The target is the FAD assembly factor SdhE from Alphaproteobacteria: MTSEKLSNRARRLIYQASYTGMKETDLLLGHFAKVHLPDLNDNELDDFEALLKVGDPIIYAWVMEKEPVPMHYNTRVFQLIKKFKKI

The starting binder is an antibody Fv: VH: QVQLVESGGGVVQPGRSLRLSCAASGFTFSSYDMHWVRQAPGKGLEWVAVMAHSFGIIDYVDSVKGRFTISRDNSKNTLYLQMNRLRAEDTAVYYCARYSKYDDDSSGYIYYEGLDVWGQGTTVTVSS VL: DIQMTQSPSSLSASVGDRVTITCRASQGIKNKLGWYQQKPGKAPKRLIYAASSLSSGVPSRFSGSGSGTEFTLTISSVQPEDFVTYYCLQYWALPFTFGGGTKVEIK

The site spans helical stretches of the target from N8 to P57, along with loop residues Y19 to M22 and G55. It mixes basic, aromatic and aliphatic side chains. Numbering is sequential along the target and the antibody's heavy (HC) and light (LC) chains.

All structures and binding effects here are computed, and none has been tested experimentally. Each candidate is compared with the template, the best design so far. The first template is the starting antibody, which has no reliable modeled pose.

## Candidate 1

With Y to W at HC position 109 and F to Y at LC position 96, predicted binding is about equal to the template's. Both edits keep an aromatic ring, in CDR-H3 and CDR-L3 respectively. The pose remains too uncertain to assign contacts, and neither edit is kept.

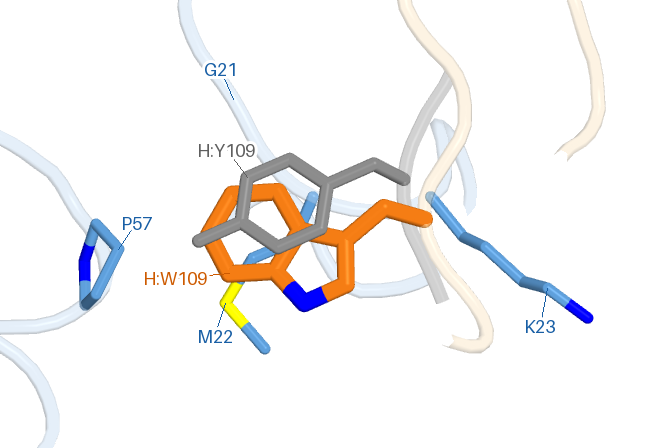
HC Y to W at position 109 with target G21, M22, K23 and P57, showing the old side chain in gray, the new in orange and the target in blue. Each close-up shows one of several predicted models, with close polar atoms joined by dashes; the description keeps to bonds found in a majority of the models.

## Candidate 2

The variant with S to Y at HC position 54 and D to Q at HC position 59 is a weaker predicted binder than the template. CDR-H2 gains a bulky ring and loses a negative charge, but without a trustworthy pose, contacts cannot explain the decline. The template stays.

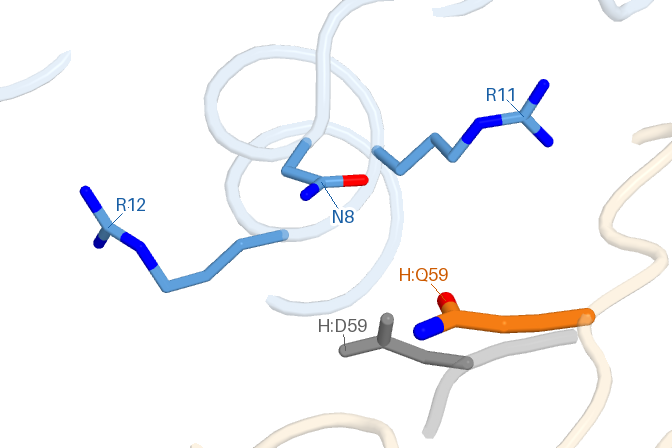
HC D to Q at position 59 with target N8, R11 and R12.

## Candidate 3

With G to D at HC position 56 and G to T at HC position 108, the modeled bond with the target is stronger. A pose now emerges. In CDR-H3, T108 packs against target M22 and forms a backbone-to-backbone hydrogen bond with target K23, while D56 in CDR-H2 makes no lasting contact. Replacing flexible glycines may steady the loops, though the effects cannot be separated. Both edits enter the template.

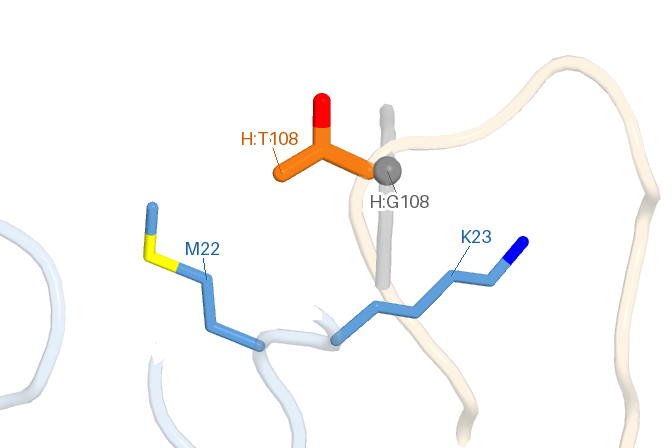
HC G to T at position 108 with target M22 and K23.

## Candidate 4

Consider D to S at HC position 105 and T to K at HC position 108, which together are predicted to improve binding. S105 only brushes target K23, as the aspartate did. K108 keeps the backbone bond to that residue but gives up the packing on target M22. These contacts do not explain the gain. Both edits are carried forward.

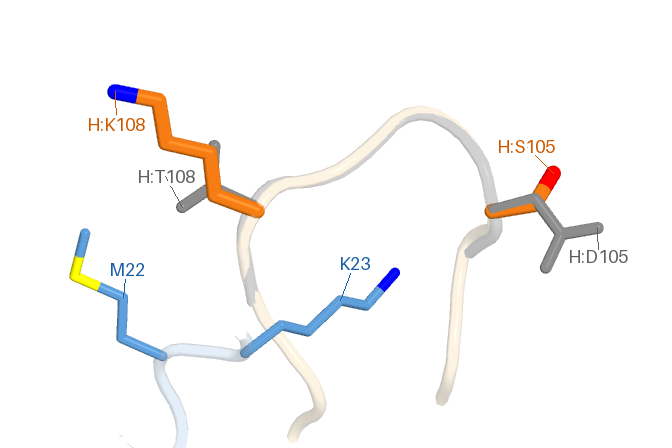
HC T to K at position 108 and D to S at position 105 with target M22 and K23.

## Candidate 5

After I to L at HC position 57 and S to P at HC position 105, the modeled interaction loses strength. L57 still rests on target I14 and Y15, and P105 still grazes target K23. Although some packing appears elsewhere, HC F55 loses its contacts with target S18 and H31 and its backbone bond to target K34. The cost may therefore be indirect. Neither edit is kept.

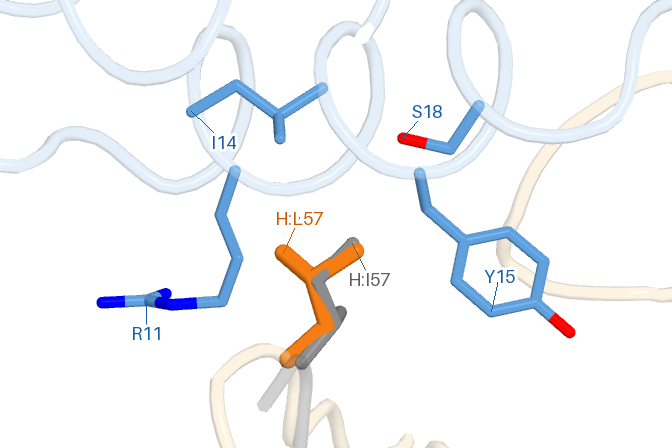
HC I to L at position 57 with target R11, I14, Y15 and S18.

## Candidate 6

The variant with F to H at HC position 55 and K to N at LC position 30 is expected to bind more weakly. HC F55 lies against target S18, G30, H31 and K34. LC K30, in CDR-L1, packs on target K53 and hydrogen-bonds to its backbone. Neither replacement holds a steady contact, so either loss could be responsible. The template is unchanged.

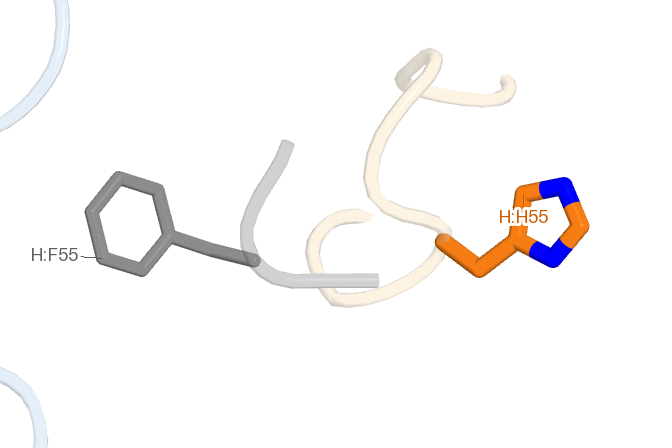
HC F to H at position 55, with the old binder laid onto the new pose and no target residue near enough to draw.

## Candidate 7

With F to H at HC position 55 and K to G at HC position 108, the predicted bond is weaker. H55 again loses the phenylalanine's contacts, suggesting that a smaller, more polar ring suits this patch poorly. G108 keeps its backbone bond to target K23, but HC D104 and S107 lose theirs, perhaps because the loop loosens. New contacts with target Y15 do not compensate, and both edits are dropped.

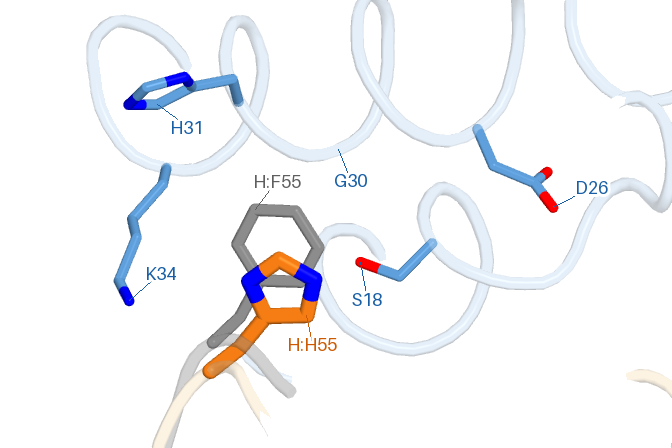
HC F to H at position 55 with target S18, D26, G30, H31 and K34.

## Candidate 8

With Y to N at HC position 99, computed binding comes out weaker. This CDR-H3 tyrosine packs against target Y19, whereas the short asparagine only skims target Y15. The pose shifts, bringing HC D56 and I57 against target K34 while HC F55 loses part of its hold. The ring may help position the whole antibody, and it stays.

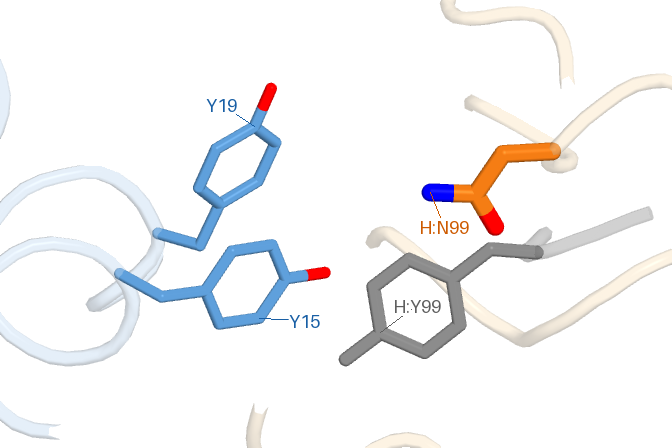
HC Y to N at position 99 with target Y15 and Y19.

## Candidate 9

Consider E to Q at HC position 113, which is predicted to leave binding about the same. It removes a negative charge from CDR-H3, but neither side chain engages the target steadily. The template keeps E113.

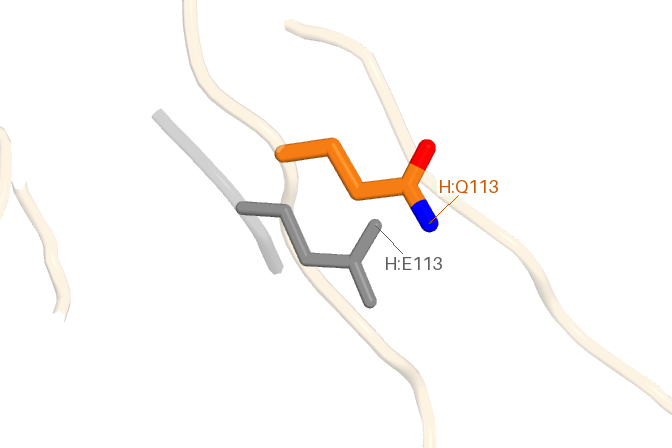
HC E to Q at position 113, with no target residue near enough to draw.

## Candidate 10

After S to V at HC position 54, the modeled interaction gains strength. Serine hardly reaches target Y19, while valine packs against it and adds a hydrogen bond through its backbone. A compact hydrophobic side chain plausibly suits this aromatic neighbor. HC D59 also gains a salt bridge to target R11, and HC F55 trades target S18 and its backbone bond to target K34 for packing on target I14. V54 joins the template.

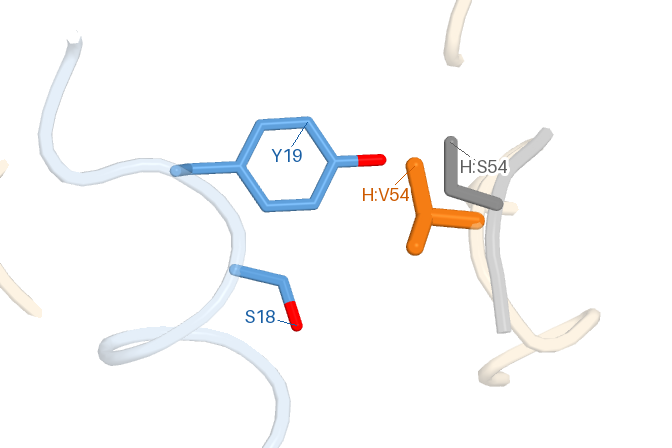
HC S to V at position 54 with target S18 and Y19.

## Candidate 11

The variant with Y to Q at HC position 99 is a far weaker predicted binder. In this template Y99 touches target Y15 and Y19 only lightly, and glutamine retains just the Y15 contact. That alone hardly explains so large a drop. However, HC A52 leaves target Y15, HC F55 leaves target I14, and HC Y60 loses its backbone bond to target R12. The ring again seems to support the wider interface, and it is retained.

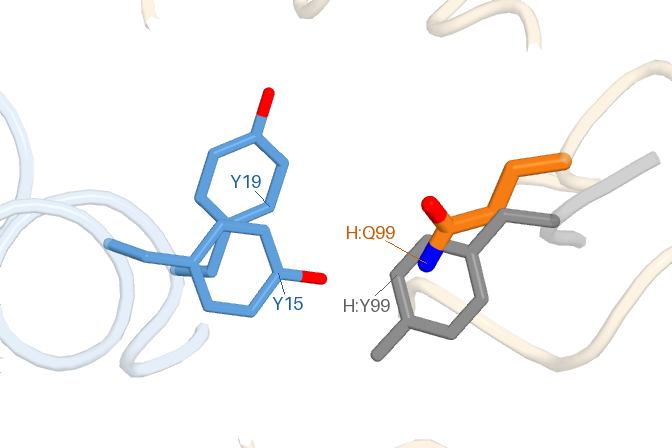
HC Y to Q at position 99 with target Y15 and Y19.

## Candidate 12

With Y to D at HC position 99 and W to Y at LC position 92, the modeled bond is weaker. D99 loses target Y19, like the earlier replacements. In CDR-L3, Y92 still packs on target Q16 and adds a backbone bond to it, but lacks tryptophan's reach to target K53. LC K30 also loses its hydrogen bond there. Either edit could contribute, and neither is kept.

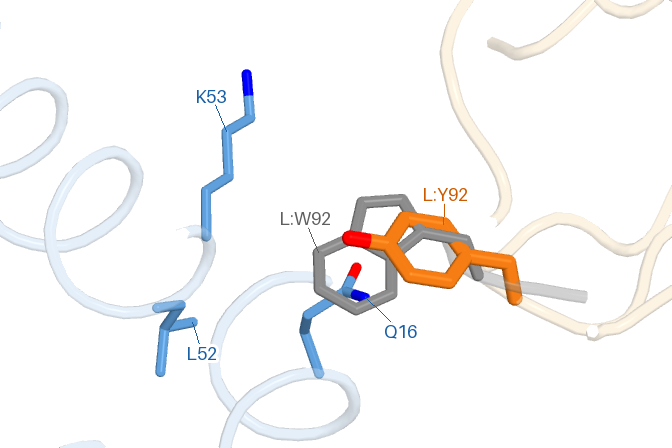
LC W to Y at position 92 with target Q16, L52 and K53.

## Candidate 13

With F to Y at HC position 55 and D to E at HC position 103, predicted binding comes out far weaker. Y55 gains hydrogen bonds with target H31 and K34 but trades target I14 for S18. The longer E103 keeps the salt bridge to target K23 and adds packing, while neighboring HC D104 loses its backbone bond to that lysine. The contacts do not clearly explain the size of the drop, but extra hydrogen bonds evidently guarantee nothing. The template stands.

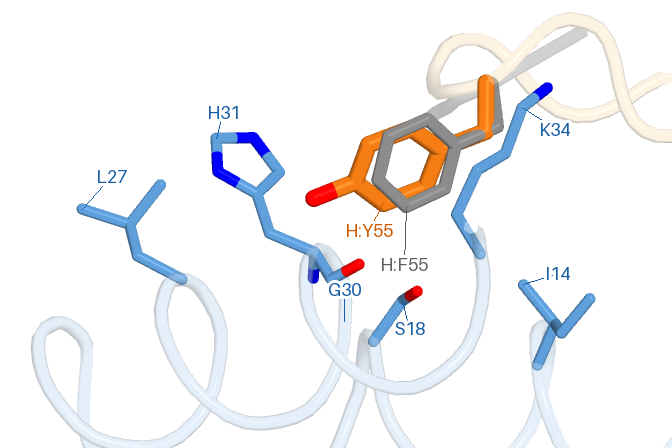
HC F to Y at position 55 with target I14, S18, L27, G30, H31 and K34.

## Candidate 14

Consider D to Y at HC position 59 and L to I at LC position 94, which are predicted to worsen binding greatly. HC D59 forms salt bridges with target R11 and R12, whereas neutral tyrosine merely packs on R11. LC I94 keeps target Y15 but loses R12, as do LC P95 and HC Y60. Losing both charge pairing and packing around these arginines is a likely cause. Both edits are discarded.

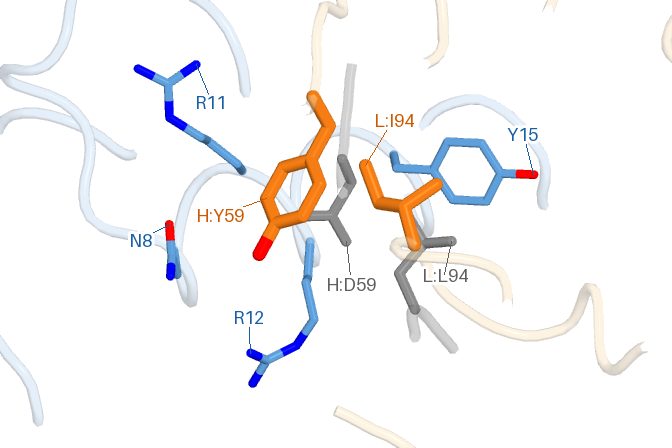
HC D to Y at position 59 and LC L to I at position 94 with target N8, R11, R12 and Y15.

## Candidate 15

After H to T at HC position 53 and E to Q at HC position 113, the modeled interaction gains strength. HC H53 packs on and hydrogen-bonds to target Y19, which threonine scarcely touches, and Q113 remains out of contact. Elsewhere, HC D62 gains a salt bridge with target R12 and HC Y112 packs on target G21. Since Q113 alone changed little in an earlier template, T53 is the likelier contributor, perhaps by letting the loops settle differently. Both edits are kept.

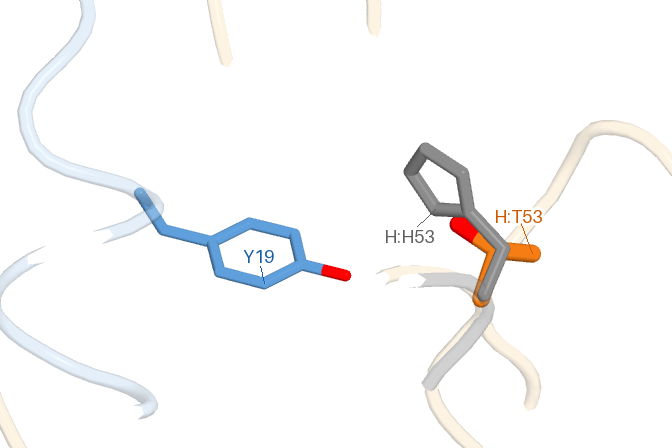
HC H to T at position 53 with target Y19.

## The resulting design

Candidate 15 is the best design overall: VH: QVQLVESGGGVVQPGRSLRLSCAASGFTFSSYDMHWVRQAPGKGLEWVAVMATVFDIIDYVDSVKGRFTISRDNSKNTLYLQMNRLRAEDTAVYYCARYSKYDDSSSKYIYYQGLDVWGQGTTVTVSS VL: DIQMTQSPSSLSASVGDRVTITCRASQGIKNKLGWYQQKPGKAPKRLIYAASSLSSGVPSRFSGSGSGTEFTLTISSVQPEDFVTYYCLQYWALPFTFGGGTKVEIK

It carries HC T53, V54, D56, S105, K108 and Q113, with the LC unchanged. Its predicted binding is far better than the starting antibody's, and its modeled interface is moderately confident.

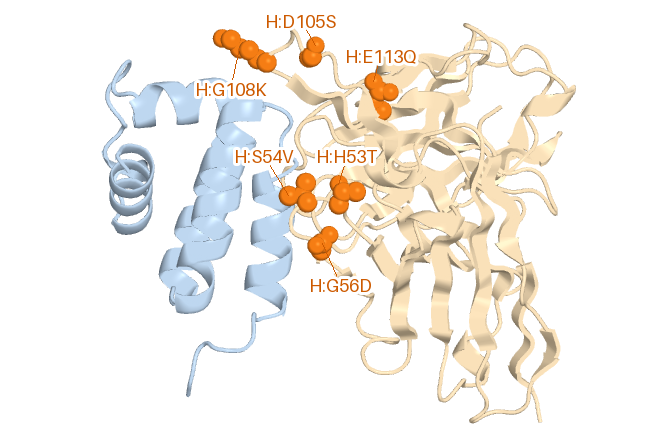
The final complex, with the target in pale blue, the binder in pale orange and side chains that differ from the start as orange spheres.

## What the predictions favor

At target R11 and R12, the predictions favor acidic partners, HC D59 and D62, with LC L94 and P95 packing against R12. Around target I14 and Y15 they favor hydrophobic side chains: HC A52, F55 and I57, and LC L94 and F96. Target Y19 is best served by a compact valine at HC 54 and an aromatic ring at HC 99.

Target G21 and K23 pair with the CDR-H3 backbone, and HC D103 supplies a salt bridge to K23. Target K53 meets the broad ring of LC W92 and the long side chain of LC K30.

The clearest thing to avoid is a small or flexible polar replacement for HC Y99. Replacing HC F55 with a more polar ring, neutralizing HC D59, or shrinking LC K30 or W92 also looks unfavorable, though each was tried only alongside another edit.